An asparagine in a short loop between strand residues lay at the heart of this site on a bacterial NYN domain-containing protein. Around it were exposed hydrophobic side chains, several acidic residues and the basic start of the chain. The binder was a 116-residue nanobody that met this surface with all three CDR loops.

Target sequence: MKRLNVYIDGFNLYFGMVNSGLSSCKWLDVQSLAMNIKSDSHILNETKYFTSRISNNPDKQKRQNIYLEALQTTSISIMYGQFRNQPMKCTQCSYFWYDSKEKMTDVNIATSMMTDAFTDNFDVAFLISGDSDLVPPVAAIRSLFPQKEIWVVLPPGRESNALKKVASGSFVLGKKKLQQSQLPNEVTSKYGMVLKKPPSWC

Starting nanobody: QVQLVESGGGLVQPGGRLRLSCAASGFPSSRLVMQWYRQSPGTERELVAAIASNGKATDYGDSVKGRFTISRDNAKTTVYLEMNSLKPEDTATYYCSALRRAQSYWGRGTQVTVSS

Modelled complex:
């Protein structure tokens, strides 16, 4: 039996589902997903969900807040990055605006995986992401801790040959596993409030 | 060197309750995935419950879901199994187990007997 930690790149997984025609699976219980994709030789330890709070669209922010609050009723750890406003300028007109860009999610994933490896908190890690910017931490852990396994679990439509080459193994998340890992339509928060699946996520 | 000592087993009537305890020593408990297994004579050991090192994630065998609760107190280096609505089929030796580096460490076990 091996200790399993699961590290989830929240936006990479979300857009993988949306862009692959699996938008109906967005109300995802990532703790159940981790349990459903592990092997019988694994004992699930920590599941860490890496995301950033949406700040530039009130309707999307509202839906995200409901989802994150529902996830907090599960056993996962939610790790937040930051959005930073970046000044943007049209090169053909005088229009000026601020664009919110997600920062630090990759750094938080990398730091968390490296910290957990150095402190011996897992034997096997699943990285749920297709982001090739995560190659360095995967390669580093495998070099420094050759007895630890890093498996890359690719969201739908989010392949990365570079990640596959440095990982101990890889597989693609199937539609069936995503469909089997949905939160209930209504979730009672830790404070007794009823959280409802956003209607647009049906 | 992980050492595990179970306690709290005994004889109980059907529908009764028991609380098992497992004291762990010899390694920081905050880095151990802890488990309860059980075994009846002539059967293989089966997983009853597991708990993550931080105490958040739990898992249960299908036959005990909703009746048994695993918990841990890392300050006391102790893992608990609350057993409710006990059935004769729950009669077994219960083992505490710690998992580290794909190696399992085992206690000596405690007997639970559910009989009228």
């Amino acid at each position: 039996m091996k200790r399993l930690n699961v590290y989830i790149d929240g936006f990479n997984l979300y857009f993988g589902m949306v862009n692959s025609g699996l938008s109906s699976c967005k109300w995802l219980d990532v703790q159940s997903l981790a349990m459903n994709i592990k092997s019988d030789s694994h004992i699930l330890n920590e599941t860490k969900y890496f995301t950033s709070r949406i700040s530039n669209n009130p309707d999307k922010q509202k839906r995200q807040n409901i989802y994150l609050e529902a996830l907090q009723t599960t056993s996962i750890s939610i790790m937040y990055g930051q959005f930073r406003n970046q000044p943007m300028k049209c090169t053909q007109c005088s229009y000026f605006w601020y664009d919110s860009k997600e920062k630090m999610t990759d750094v938080n994933i990398a730091t968390s995986m490296m910290t957990d490896a150095f402190t011996d908190n897992f034997d096997v890690a699943f990285l749920i992401s297709g982001d090739s910017d995560l190659v360095p931490p995967v390669a580093a852990i495998r070099s420094l801790f050759p007895q630890k396994e890093i498996w890359v679990v690719l969201p739908p439509g989010r392949e990365s040959n570079a990640l596959k080459k440095v990982a101990s193994g890889s597989f693609v998340l199937g539609k069936k596993k995503l469909q089997q890992s949905q939160l209930p339509n209504e979730v009672t928060s830790k404070y007794g409030m009823v959280l409802k699946k956003p209607p647009s996520w049906c | 060197q992980v050492q595990l000592v179970e306690s709290g087993g005994g004889l109980v009537q059907p529908g009764g309750r028991l609380r098992l305890s497992c004291a762990a020593s010899g390694f920081p408990s905050s880095r151990l995935v802890m488990q309860w297994y059980r075994q009846s004579p002539g059967t293989e050991r089966e997983l009853v419950a597991a708990i993550a090192s931080n105490g958040k994630a739990t898992d249960y065998g299908d036959s005990v879901k909703g009746r048994f609760t695993i918990s841990r107190d890392n300050a006391k280096t102790t893992v608990y199994l609350e057993m409710n609505s006990l059935k004769p089929e729950d009669t077994a030796t219960y083992y505490c187990s710690a998992l580290r580096r794909a190696q399992s460490y085992w206690g000596r076990g405690t007997q639970v007997t559910v009989s009228s």

Every structure and binding outcome here was computed, and none was measured in an experiment. Residues are numbered sequentially along each chain, not by an antibody scheme. Each mutant was made from the best design so far, called the reference, and compared with it.

The first mutant combined V33->Q in CDR1 with L99->Y in CDR3. V33 had rested against the target's R3, I43 and N45, and L99 against its M1, K2, R3 and I43. The pair was predicted to bind much more weakly, and the mutant could not be placed reliably on the target. A polar amide and a larger ring may both have suited this shared patch poorly, but their effects could not be separated.

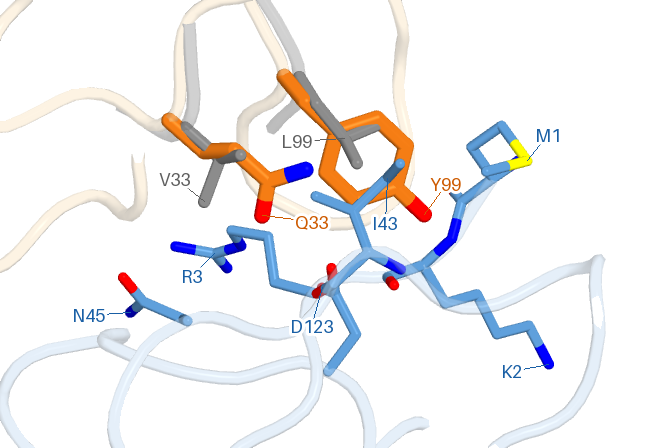
V33->Q and L99->Y laid onto the reference pose near target M1, K2, R3, I43 and N45, with old side chains gray, new ones orange and target residues blue. Only one of the repeated predictions is pictured each time, with dashes for its possible hydrogen bonds; the description keeps to bonds found in a majority of the models.

K56->N shortened a CDR2 lysine that lay against the target's S75. Predicted binding became much weaker, with no dependable pose. Asparagine has neither the reach nor the positive charge of lysine, and the position probably needed one or both.

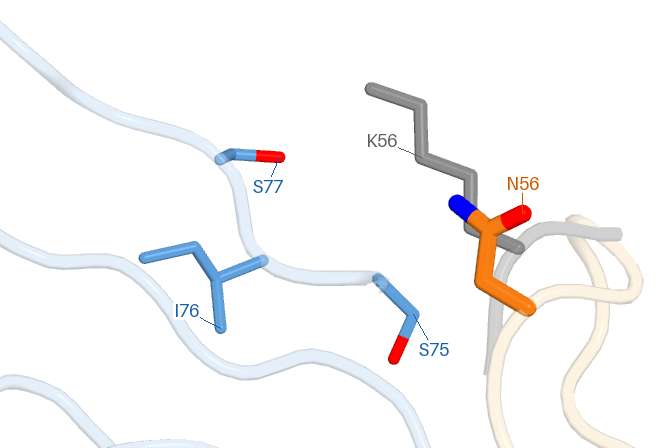
K56->N beside target S75, I76 and S77.

The same lysine was changed again in K56->R, together with A52->G, which removed a methyl group touching the target's N45. This mutant was predicted to bind more tightly and became the reference. R56 kept the contact with target S75 and hydrogen bonded to the backbone of S75 and I76, while G52 only grazed L44 and N45. Arginine's extra hydrogen bond donors may have helped, as may the room left by glycine.

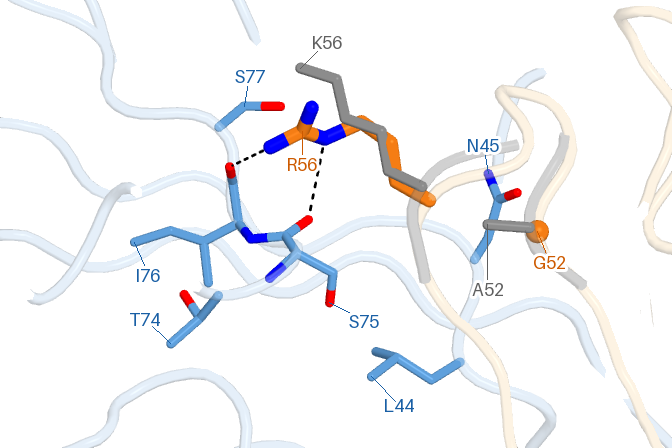
K56->R and A52->G with target L44, N45, S75 and I76.

T58->V altered a CDR2 residue with no lasting target contact. Its companion, R101->Y, replaced a CDR3 arginine that formed a salt bridge with the target's D120 and a backbone hydrogen bond to D123. Together they were predicted to bind far more weakly, and no trustworthy pose emerged. Losing a positive charge beside two aspartates was a plausible cause, although T58->V could have contributed.

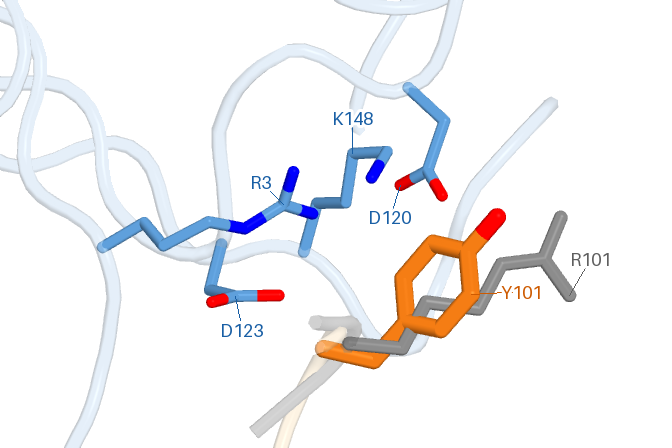
R101->Y laid onto the reference pose near target R3, D120 and D123.

A57->V enlarged a CDR2 alanine that only brushed the target's Q31, L44, N45 and S75. The prediction was for tighter binding, and valine was carried forward. It settled against target L44 and N45, where its compact branched side chain probably filled space that alanine had left open.

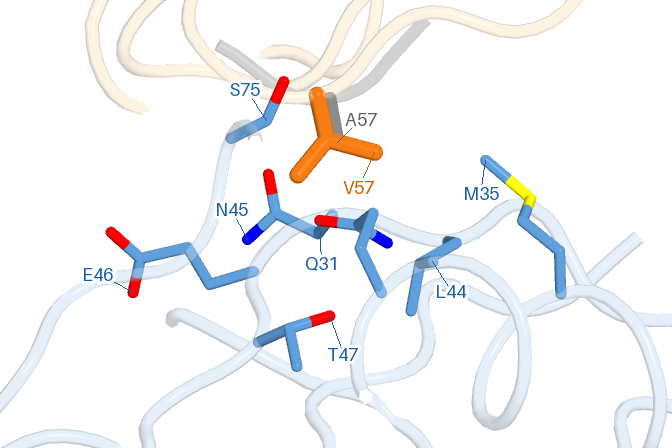
A57->V among target Q31, L44, N45 and S75.

V57->R then put a long, charged side chain in place of that valine beside target L44 and N45. The mutant was predicted to bind much more weakly and had no reliable pose. A spot that suited a small hydrophobic group probably could not accommodate arginine's length or satisfy its charge.

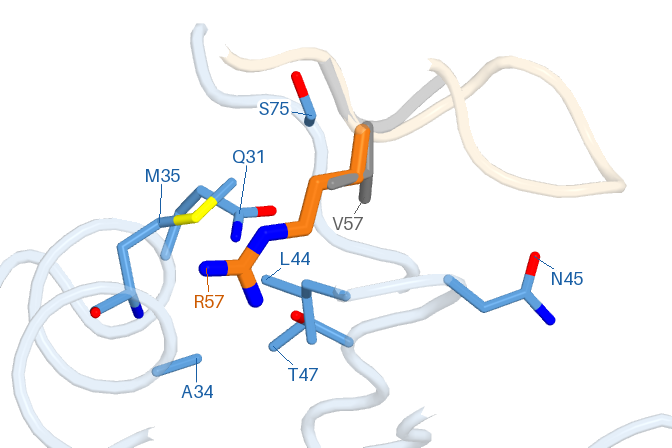
V57->R laid onto the reference pose near target Q31, M35, L44 and N45.

The same valine became an aromatic residue in V57->Y, paired with A102->V in CDR3, where the alanine's backbone had hydrogen bonded to the target's D123. Much weaker binding was predicted. Y57 touched target Q31, M35 and L44 but no longer N45, and V102 leaned on K2 without the bond to D123. Elsewhere, binder S53 gained a hydrogen bond to target N121, and binder D59 lost contact with target M35. The added bulk at either position may have shifted the nanobody.

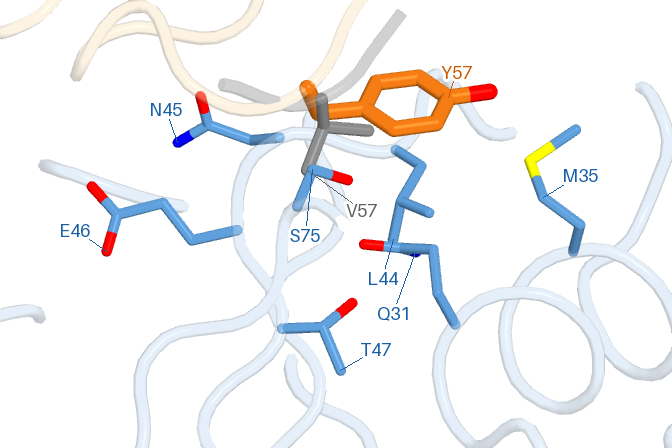
V57->Y with target Q31, M35, L44 and N45.

G52->N and D59->W both added bulk to CDR2. The glycine had skimmed the target's L44 and N45, and the aspartate had rested on its M35. This mutant was predicted to bind far more weakly, and its placement was uncertain. Crowding at either position could have been responsible.

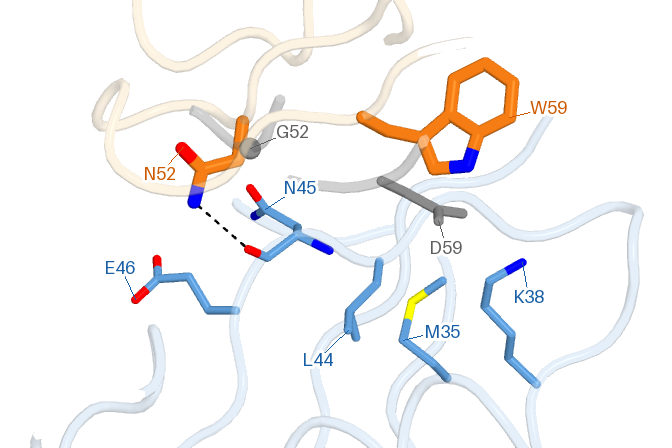
G52->N and D59->W near target M35, L44 and N45.

In CDR1, R31->N replaced an arginine that by then made only glancing contact with the target's R3, T119 and N121. It was predicted to bind more tightly, so N31 entered the reference. The new residue made a backbone hydrogen bond to target R3 and also hydrogen bonded to the backbone of D120. A short, neutral amide probably fitted better here, and it removed a positive charge from the vicinity of R3.

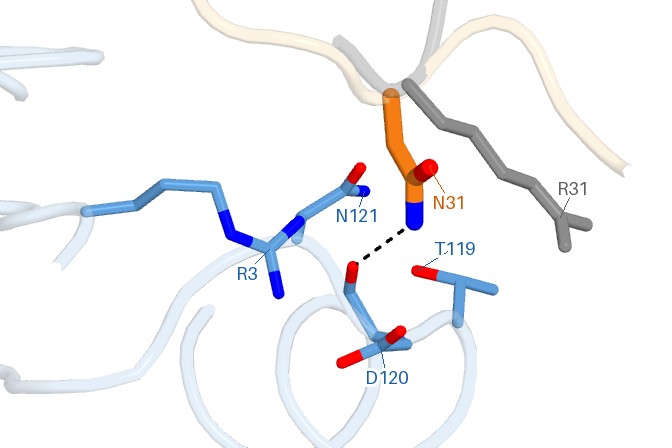
R31->N with target R3, T119, D120 and N121.

N31->R restored the arginine in place of that asparagine, which had bonded to target R3 and D120, while R101->L replaced the arginine that touched and salt-bridged D120. Predicted binding was much weaker. R31 kept the backbone bond to target R3 but bonded to the backbone of T119 instead of D120. L101 still touched D120 but could not pair with its charge. Undoing a favorable change probably cost something, and the lost salt bridge may have added to it.

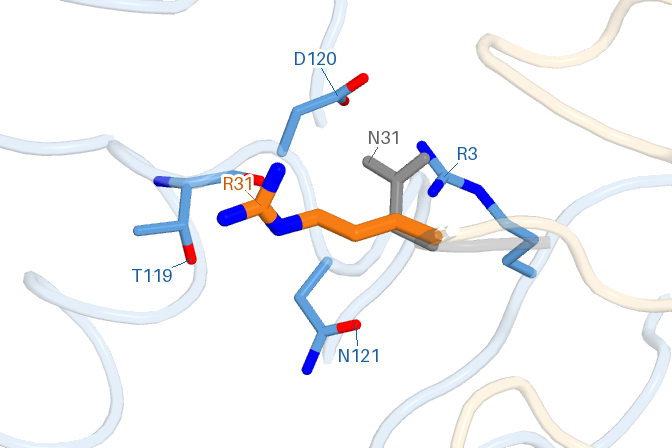
N31->R near target R3, T119, D120 and N121.

S53->D introduced an acid into CDR2, where serine had hydrogen bonded to the target's N45 through both backbone and side chain. The mutant was predicted to bind much more weakly. Those bonds survived, but D53 lay close to the target's E46, and binder N54 no longer nestled against that glutamate. Repulsion between the carboxylates was the likely reason.

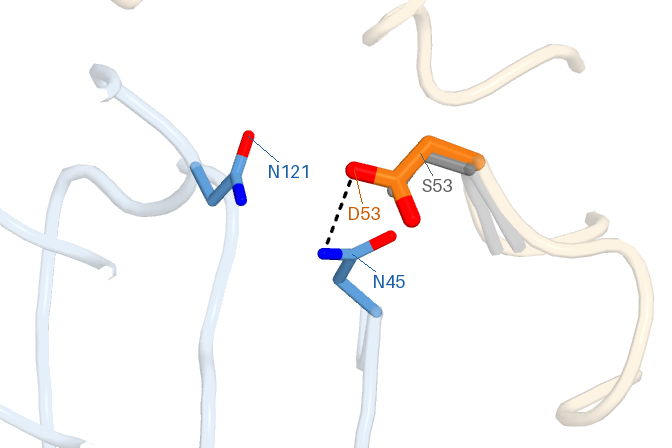
S53->D with target N45 and N121.

L32->A trimmed a CDR1 residue with no persistent target contact, and N54->T replaced the asparagine that touched and hydrogen bonded to the target's E46. Tighter binding was predicted, and both changes were kept. A32 stayed clear of the target, and T54 reproduced the asparagine's contacts. Binder R56 exchanged its hydrogen bonds with target S75 and I76 for a salt bridge with E46. A small rearrangement of the loops may explain the gain, but neither change was tested alone.

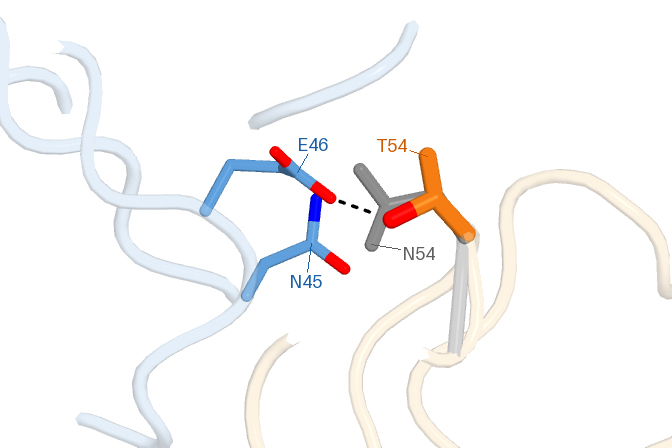
N54->T beside target N45 and E46.

D59->V put a hydrophobic side chain where aspartate had rested on the target's M35. It was predicted to bind far more weakly. Valine still touched M35, while binder R56 lost its salt bridge with target E46. The aspartate may have helped position CDR2, but the contacts did not clearly account for so large an effect.

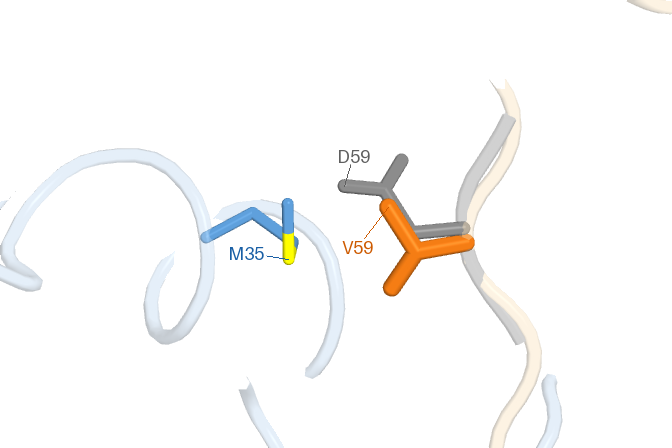
D59->V beside target M35.

S104->N changed a CDR3 serine that had no regular contact with the target. Predicted binding was about the same, and the reference stood. The asparagine just reached the target's M1, apparently too lightly to matter.

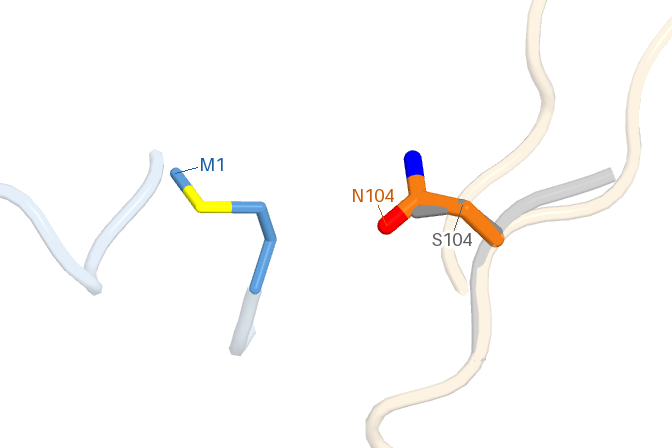
S104->N near target M1.

R56->K returned lysine to a position where arginine salt-bridged the target's E46 and lay along S75, I76 and S77. It came with Q103->K, at a CDR3 position without steady target contact. The mutant was predicted to bind about as tightly as the reference and was not kept. K56 hydrogen bonded to the backbone of target I76, K103 made no lasting contact, and binder T54 lost its hydrogen bond to E46. Either long, basic residue seemed workable at 56, and the salt bridge did not appear essential.

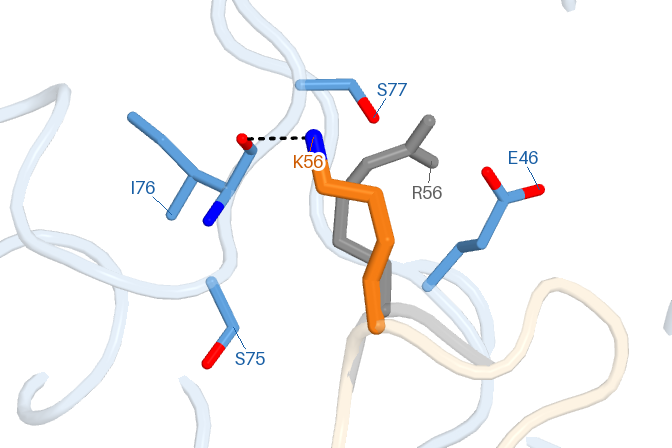
R56->K with target E46, S75, I76 and S77.

Q103->K, still away from the target, was also combined with A102->S, at the alanine whose backbone bonded to target D123. There was no appreciable change in predicted binding, and the reference stayed. S102 preserved the bond, as a small substitution at a backbone contact might be expected to, and K103 again found no partner.

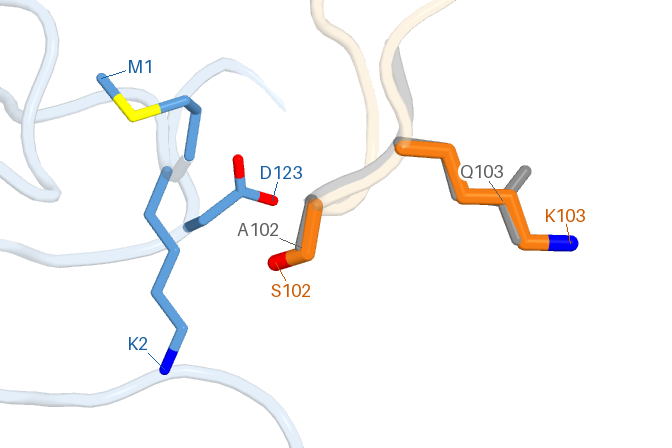
A102->S and Q103->K near target M1, K2 and D123.

L99->W enlarged the leucine that lay against the target's M1, K2, R3 and I43. This single change was predicted to weaken binding greatly. Tryptophan touched M1 and I43 but lost K2 and R3. The rigid ring probably could not follow the surface as leucine did, which would also fit the earlier mutant containing Y99.

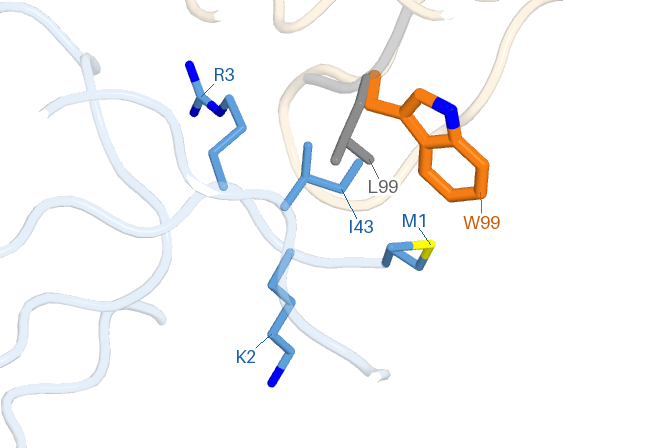
L99->W with target M1, K2, R3 and I43.

Q35->E placed a charge on a binder glutamine that lightly touched the target's I43. The mutant was predicted to bind more weakly and was set aside. E35 kept the same faint contact, while binder R56 gained a backbone hydrogen bond to target S75 and binder R101 drew against D120. These contacts did not explain the loss, though a carboxylate partly shielded from water near isoleucine might have.

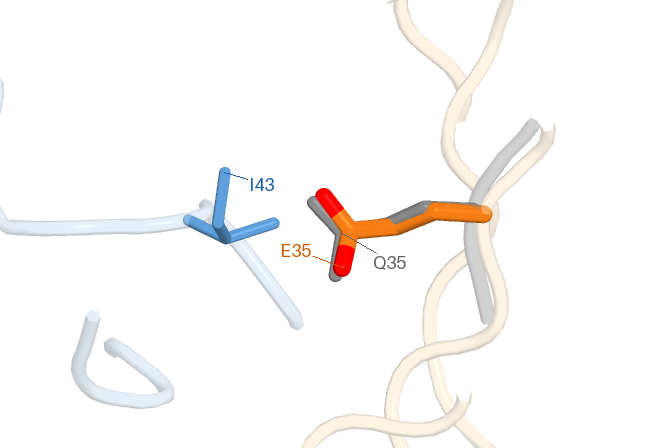
Q35->E beside target I43.

The best design overall was the reference established by L32->A and N54->T, which also carried R31->N, A52->G, K56->R and A57->V. It was predicted to bind much more tightly than the starting nanobody, with a confidently modelled interface.

Final nanobody: QVQLVESGGGLVQPGGRLRLSCAASGFPSSNAVMQWYRQSPGTERELVAAIGSTGRVTDYGDSVKGRFTISRDNAKTTVYLEMNSLKPEDTATYYCSALRRAQSYWGRGTQVTVSS

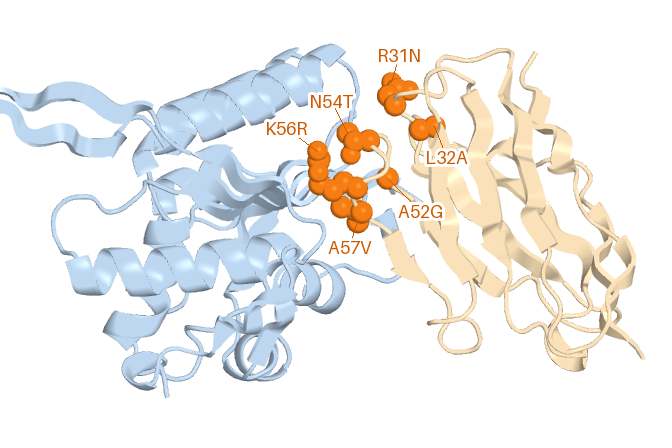
The whole final complex, with the target pale blue, the binder pale orange and the side chains that differ from the start as orange spheres.

For this target, the predictions favored modest aliphatic side chains at the hydrophobic contacts: binder L99 against target M1, K2, R3 and I43, V33 against R3, I43 and N45, and V57 against L44, N45 and E46. They favored small, neutral polar residues for hydrogen bonding, with binder N31 at target R3 and D120, S53 at N45 and T54 at E46. Position 56 suited a long basic side chain, and D59 was better left in place beside target M35. In CDR3, binder R100 and R101 paired with target D120, and a small residue at 102 kept the backbone bond to D123. The support for V33, G52, T54 and R101 came only from paired changes, and R100 was never varied.

The predictions disfavored tryptophan at binder position 99, arginine at 57, asparagine at 56, valine at 59, and acids at 53 or 35. Tyrosine at 57 or 99 and loss of the charge at 101 were also suspect, though seen only in combination. Binder positions 103 and 104 lay at the margin and made little predicted difference.